Researcher: This site on a Marinobacter sp. tail protein mixes greasy and aromatic side chains with charged ones, so a partner has to bury the former without stranding the latter. Our binder is a 76-residue minibinder.

The target sequence is: MIYTATITTSKNTALAALKHTVLNVTKGLVYKVEFYFPSGSAGLMGLAVFDGLFQLWPSTVGEFFASDDETISFDDMYLKEAAPYQLDIYTYNLDDTYDHQAQARVGLVSQDVYMARWLPTMGYDYFVELLNKMAAEQAKMAAEQAAQLQDTPYEWLVKQLEVSE

The starting binder is: SDREVLKKIRAVIKRFDKGKISEAKALLSINMIIAEALPGFKDLEPLTELTARFLKRVGVSEERRKAFVESLKKLR

Backbone model:
């Protein structure tokens, strides 16, 4: 299943006041990610994706994808196991004249569909073992990112924490 | 094509060898590539050899490797 959002970010949308767009998804396994940047932004529009407070893409804390006339495409394996079943897309646009668009595209298979595809090939117990390993890896990454933010807090992330109440 | 699918799987293995992805991510990625490509795959022998060799290298049991190969034959 491909989940998509087309996002228009108004001119003069500063990093301190990011546009928040929710991409609703299901419980499942992310396997593909694409970000399309139409021509014209000259890299003045940036995009990052979070799961709650955890920065997914790009994985470098505080960094954004920004491009002009390019699709950024990559494979990832990310287990979306906890509610709310959404991804949090944040954008800025430093252009003082024009609004800019970007499109996010996320390939996710539901747990039931992925289980059906896997169980015939390697068996249920091995699949559960691999999912548990990946969940542990994701928890470790989230803890490392949270620790990094305590040492070098980013103003825009602190602001997002204040609003999330 | 068979060739493009094998190229994708080798690329995942290369990323694993470089330490860029974990064993779990590599195995799940390879399974996803196979699941999407299998209906149109013409010759299973290169696929089973490549994947079985990788599974053995990362320490997957002989029983699980055999089950994987048998499943590929059934699903085609």

Modeller: Every structure and binding effect here is computed, not measured. Initially, binder helix 2 lies against target Met77, Tyr114, Phe127, Leu130 and Met134, while helix 4 meets the target's Pro120 to Met122 loop and Tyr126.

Researcher: What do the binder replacements p.Ser29Tyr, p.Glu36Asn and p.Arg64Trp together do to binding?

Modeller: They weaken predicted binding greatly. Binder Ser29 rests on target Met77, Glu36 grazes target Tyr31, and Arg64 lies on target Tyr126 while forming salt bridges with Asp125 and Glu129. Tryptophan cannot pair with those acids, and tyrosine needs much more room than serine. Either could matter, but the variant has no reliable pose to separate them.

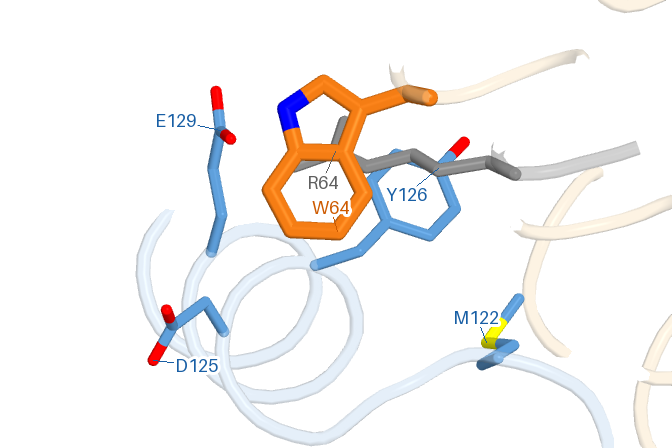
The p.Arg64Trp replacement beside target Met122, Asp125, Tyr126 and Glu129, with the old side chain gray, the new one orange and target residues blue. Each close-up shows one of several predicted models, with close polar atoms joined by dashes; a bond that most other predictions lack is treated as absent in the text.

Researcher: True or false: p.Leu28Arg with p.Phe68Lys makes it a weaker binder.

Modeller: True, it is predicted to be far weaker. Binder Leu28 nestles among target Met77, Tyr114, Phe127, Leu130 and Met134, and binder Phe68 covers target Thr121 and Met122. No dependable pose remains. Both replacements bring charge to packed positions, where shedding water is probably costly.

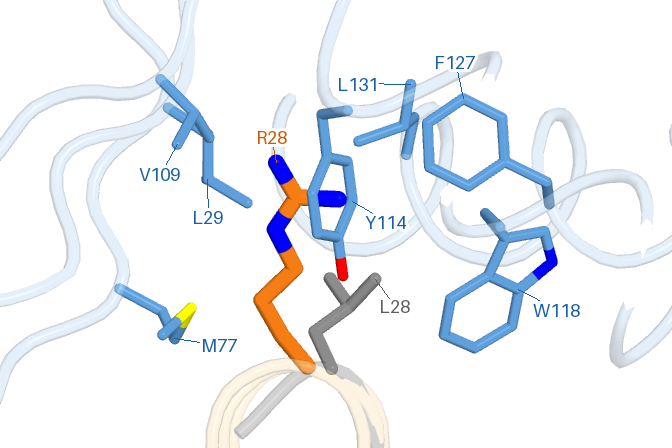
The p.Leu28Arg variant laid onto the earlier pose, near target Met77, Tyr114, Trp118 and Phe127.

Researcher: Would a variant with p.Leu28Phe and p.Arg64Lys be preferred over the running best?

Modeller: No, the running best is predicted to bind far better. The variant keeps hydrophobicity at binder position 28 and charge at 64, yet its placement is uncertain. A rigid ring may fit leucine's pocket poorly, or lysine may not reproduce arginine's pairing with target Asp125 and Glu129.

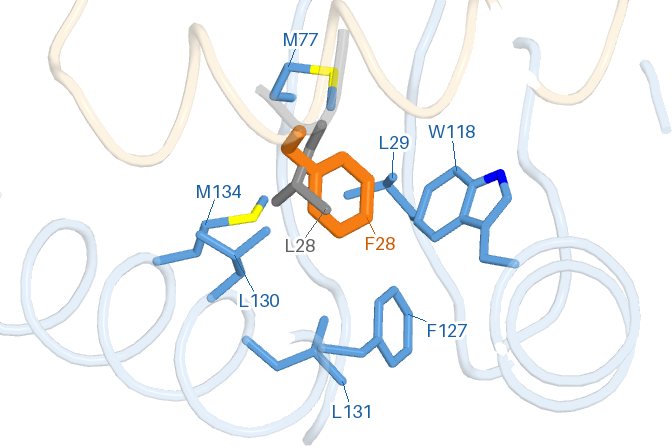
The p.Leu28Phe replacement near target Met77, Phe127, Leu130 and Met134.

Researcher: Relative to the running best, would p.Leu28Met with p.Leu55Val raise or lower binding?

Modeller: Lower it, by prediction, though less drastically, and again without a trustworthy pose. Flexible methionine may fill the pocket around target Phe127 less snugly than branched leucine. Binder Leu55 in helix 3 has no lasting target contact, but shrinking it could disturb the binder's own packing.

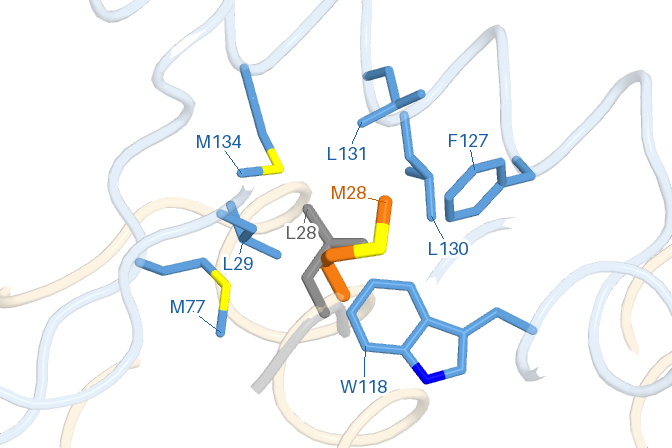
The p.Leu28Met replacement near target Met77, Phe127, Leu130 and Met134.

Researcher: What does p.Ser29Met do on its own?

Modeller: It strengthens predicted binding, and this becomes the running best. Binder Ser29 packs only against target Met77, whereas methionine also reaches Asp75. A longer, pliable side chain probably covers more of this surface. It may adapt where the earlier tyrosine could not, although tyrosine never appears alone.

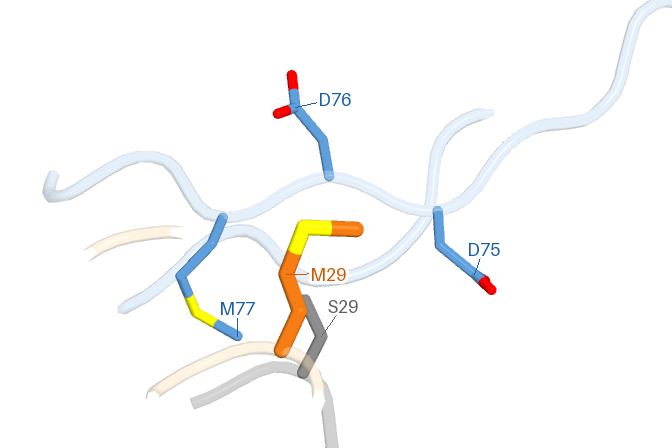
The p.Ser29Met replacement beside target Asp75, Asp76 and Met77.

Researcher: True or false: adding p.Lys25Phe weakens binding.

Modeller: True, and the predicted loss is large. Binder Lys25 in helix 2 both lies against target Met77 and forms a salt bridge with Asp76. Phenylalanine keeps the packing but loses the bridge, which suggests that a hydrophobic contact is not enough here.

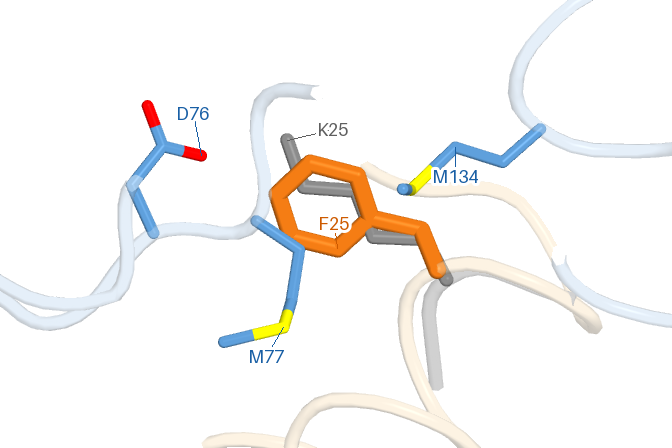
The p.Lys25Phe replacement beside target Asp76, Met77 and Met134.

Researcher: Would a variant with p.Lys8Arg, p.Ser71Gly and p.Leu75His be preferred over the running best?

Modeller: Yes, it is expected to bind better, and all three carry forward. In binder helix 1, Lys8 has no persistent contact, but arginine forms a salt bridge with target Asp75, despite the like charge of target Lys32 nearby. In helix 4, binder Leu75 merely brushes target Thr121, while histidine packs against Pro120. Gly71 trades serine's packing on Thr121 for a glancing touch of that loop. Binder Ile33 also gains contact with target Asp75. The credit belongs to the set.

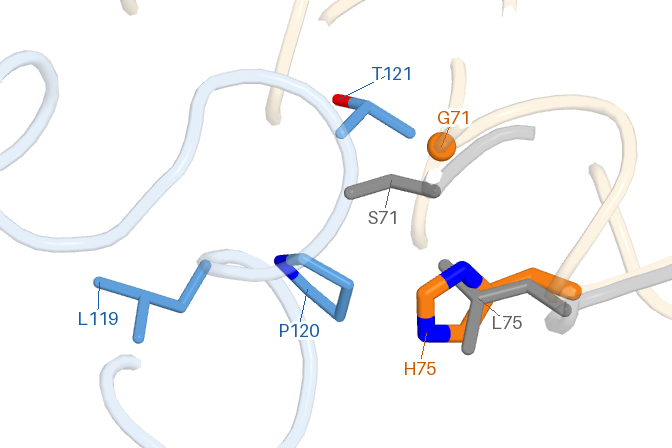
The p.Leu75His and p.Ser71Gly replacements beside target Leu119, Pro120 and Thr121.

Researcher: Would p.Arg15His with p.Leu72Thr be expected to raise or lower binding from there?

Modeller: Lower it sharply, the predictions say. Binder Arg15 hydrogen-bonds to the backbone of target Asp75, and binder Leu72 leans on target Thr121. Histidine may be too short for that bond, and threonine offers less nonpolar surface, but no convincing pose emerges to show which matters.

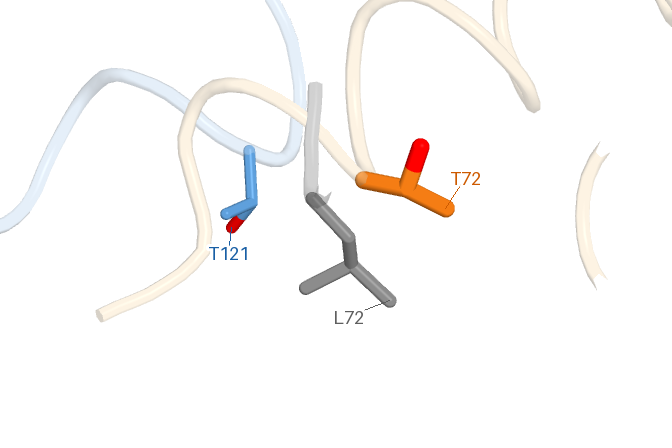
The p.Leu72Thr variant laid onto the earlier pose, beside target Thr121.

Researcher: What do p.Arg8Ala and p.Met32Ile do to binding?

Modeller: They weaken modelled binding greatly, leaving the pose unresolved. Alanine cannot make binder Arg8's salt bridge to target Asp75. Binder Met32 packs against target Tyr31 and Met77, and isoleucine, branching close to the backbone, may lack the reach to do so.

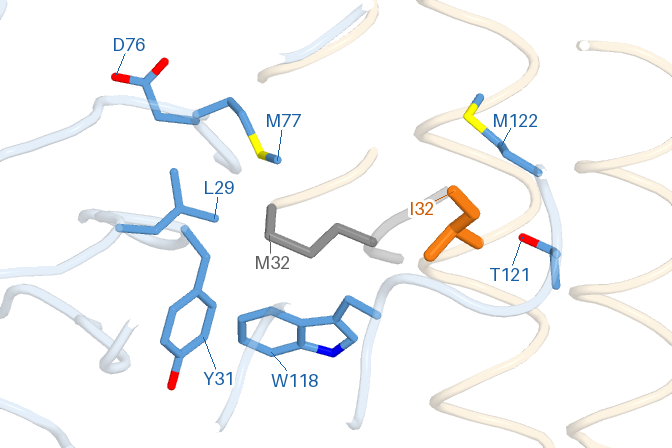
The p.Met32Ile variant laid onto the earlier pose, near target Leu29, Tyr31, Met77 and Trp118.

Researcher: True or false: p.Leu28Glu, p.Met32Gln and p.Ala35Gly together make a weaker binder.

Modeller: True, much weaker by prediction, with no settled pose. Binder Leu28 now contacts target Met77, Phe127, Leu130, Leu131 and Met134, an unwelcoming setting for an acid. Glutamine puts a polar group where binder Met32 packs. Glycine removes the methyl that binder Ala35 sets against target Arg117 and may loosen helix 2. Any of these could contribute.

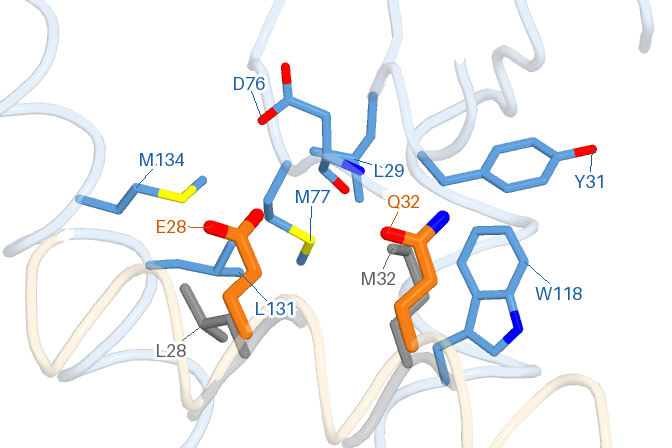
The p.Leu28Glu and p.Met32Gln variant laid onto the earlier pose, near target Tyr31, Met77, Leu131 and Met134.

Researcher: Would a variant with p.Ala24Gly and p.Leu28Gln be preferred over the running best?

Modeller: No, the running best is computed to bind far better, and the variant cannot be placed reliably. Binder Ala24 only skims target Leu130, Lys133, Met134 and Glu137, so glycine may cost more in helix stability than in contact. Glutamine, though neutral, would still bury an amide in Leu28's oily pocket.

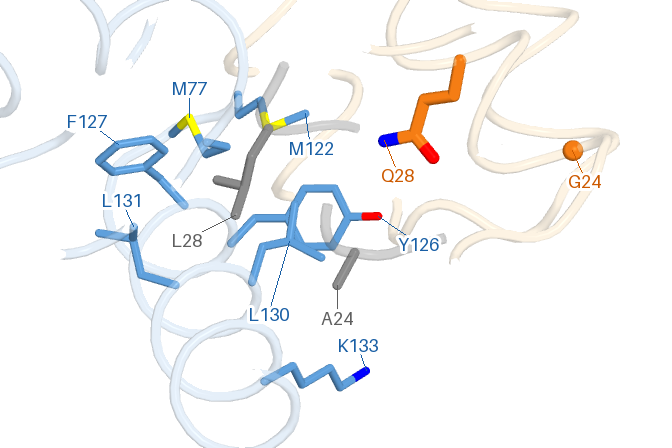
The p.Leu28Gln and p.Ala24Gly variant laid onto the earlier pose, near target Met77, Phe127, Leu130 and Lys133.

Researcher: Relative to the running best, would p.Lys25Leu raise or lower binding?

Modeller: Lower it, most likely by a wide margin, and the predicted pose becomes doubtful. Binder Lys25 lays its chain along target Met77 and Met134 and pairs its tip with Asp76. Leucine, like phenylalanine, has no charge to offer, which again points to the salt bridge.

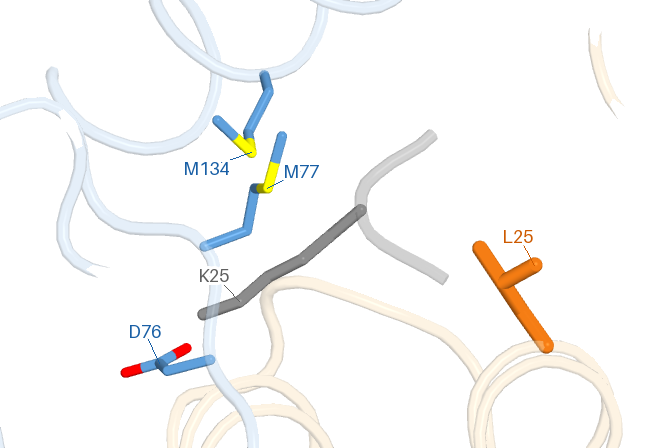
The p.Lys25Leu variant laid onto the earlier pose, beside target Asp76, Met77 and Met134.

Researcher: What does p.Arg8Tyr do to binding?

Modeller: It weakens predicted binding greatly, with no clear docking arrangement. Tyrosine would remove any repulsion between binder Arg8 and target Lys32, but also the salt bridge to target Asp75. This lone replacement suggests the bridge outweighs the repulsion, though the ring may also fit badly.

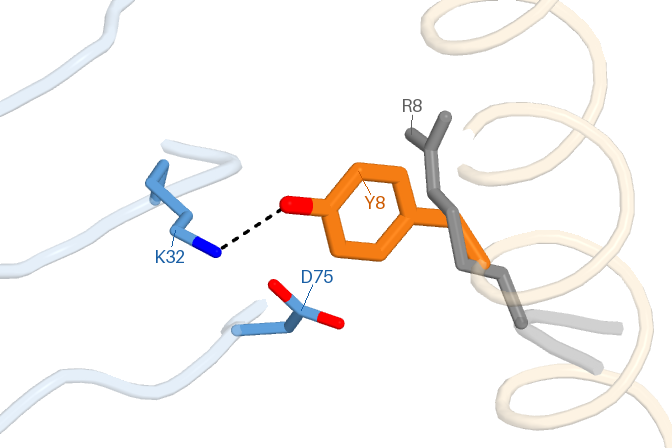
The p.Arg8Tyr replacement beside target Lys32 and Asp75.

Researcher: True or false: p.Leu28Val, p.Met32Lys and p.Glu36Arg together weaken binding.

Modeller: True, the computed drop is large and the pose indeterminate. Valine probably underfills binder Leu28's pocket, and lysine brings charge to where binder Met32 meets target Tyr31 and Met77. Arginine reverses the charge of binder Glu36, which hardly reaches target Tyr31. Their separate effects are unknown.

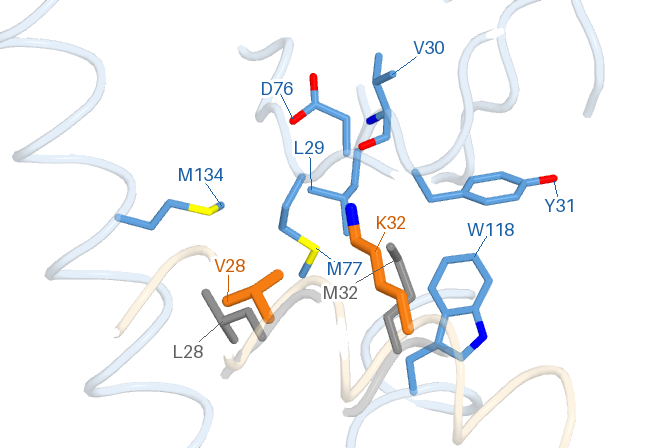
The p.Leu28Val and p.Met32Lys variant laid onto the earlier pose, near target Leu29, Tyr31, Met77 and Met134.

Researcher: Would a variant with p.Met32Phe and p.Ala67Glu be preferred over the running best?

Modeller: Yes, it is predicted to bind better, so both are kept. Where binder Met32 meets target Tyr31 and Met77, phenylalanine gives up Tyr31, keeps Met77 and adds target Leu29, Tyr114, Arg117 and Phe127. A broad ring may fill this space as isoleucine, glutamine and lysine cannot. Meanwhile binder Ala67 just grazes target Thr121, but glutamate hydrogen-bonds to the backbone of target Gly123. Either or both could explain the gain.

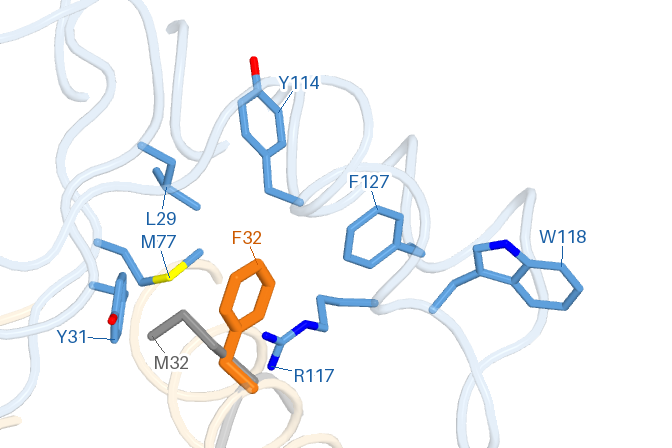
The p.Met32Phe replacement among target Leu29, Tyr31, Met77, Tyr114, Arg117 and Phe127.

Researcher: Would p.Lys25Ile with p.Leu72Ile be expected to raise or lower binding from there?

Modeller: Lower it steeply in the predictions, with no credible pose. Binder position 25 again loses its charge partnership with target Asp76, consistent with the phenylalanine and leucine results. Isoleucine at binder position 72 might also sit differently against target Thr121, but this step cannot isolate that.

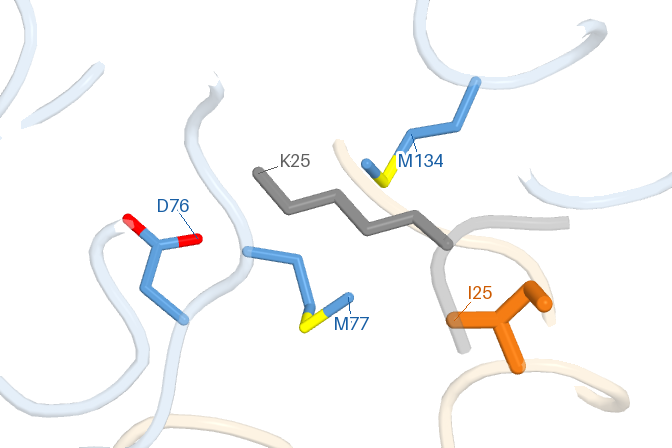
The p.Lys25Ile variant laid onto the earlier pose, beside target Asp76, Met77 and Met134.

Researcher: What do p.Arg15Lys and p.Gly71Arg do to binding?

Modeller: They weaken predicted binding greatly, and the placement is unreliable. Lysine keeps binder Arg15's charge but may miss its hydrogen bond to the target Asp75 backbone. Binder Gly71 sits in light contact with target Pro120 and Thr121, where arginine may be too bulky.

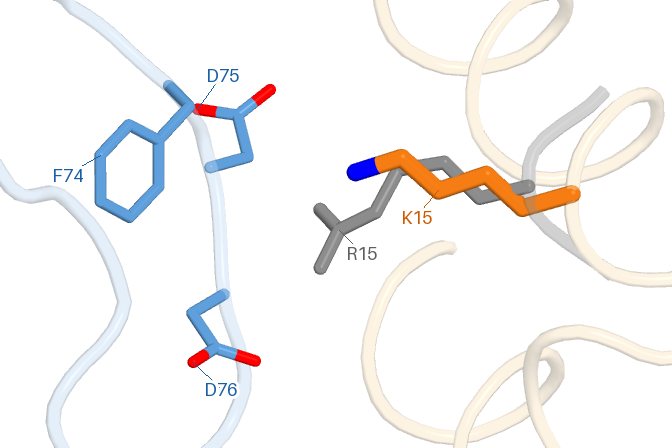
The p.Arg15Lys replacement beside target Phe74, Asp75 and Asp76.

Researcher: Which design is best overall?

Modeller: The one carrying p.Lys8Arg, p.Ser29Met, p.Met32Phe, p.Ala67Glu, p.Ser71Gly and p.Leu75His. It is predicted to bind far better than the start, with a confidently modelled interface.

Its sequence is: SDREVLKRIRAVIKRFDKGKISEAKALLMINFIIAEALPGFKDLEPLTELTARFLKRVGVSEERRKEFVEGLKKHR

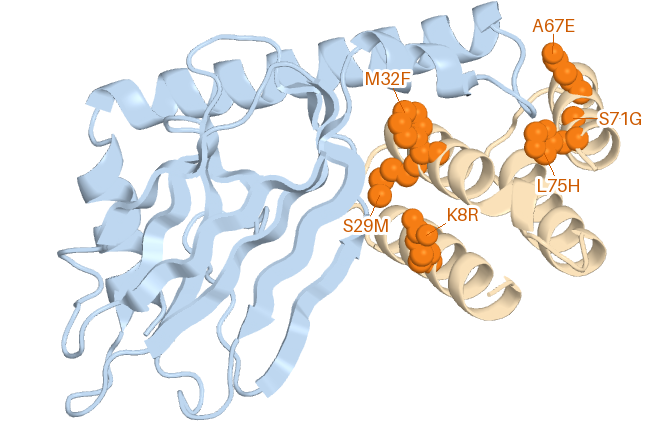
The whole final complex, with the target pale blue, the binder pale orange and side chains that differ from the start as orange spheres.

Researcher: So what does this target want from a binder?

Modeller: The predictions favor a hydrophobic face on binder helix 2, with Leu28, Met29 and Phe32 gathered around target Met77, and Leu28 and Phe32 also reaching target Phe127. Beside it they favor positive charge: binder Lys25 for target Asp76, and binder Arg8 for target Asp75. The clearest evidence is for Met29, Lys25 and Arg8, where single replacements change the outcome.

With less certainty, they favor keeping binder Arg15 at the target Asp75 backbone and binder Arg64 by target Tyr126 and Glu129. Along the target's Pro120 to Gly123 loop, the preferred binder offers packing from Phe68, Leu72 and His75, a hydrogen bond from Glu67, and a small residue at 71.

They disfavor uncharged replacements at binder positions 8 and 25, and polar or charged side chains at 28 and 32. Even hydrophobic substitutes for Leu28 appear only in variants predicted to bind worse, so, although each comes with other replacements, leucine remains the favored choice there.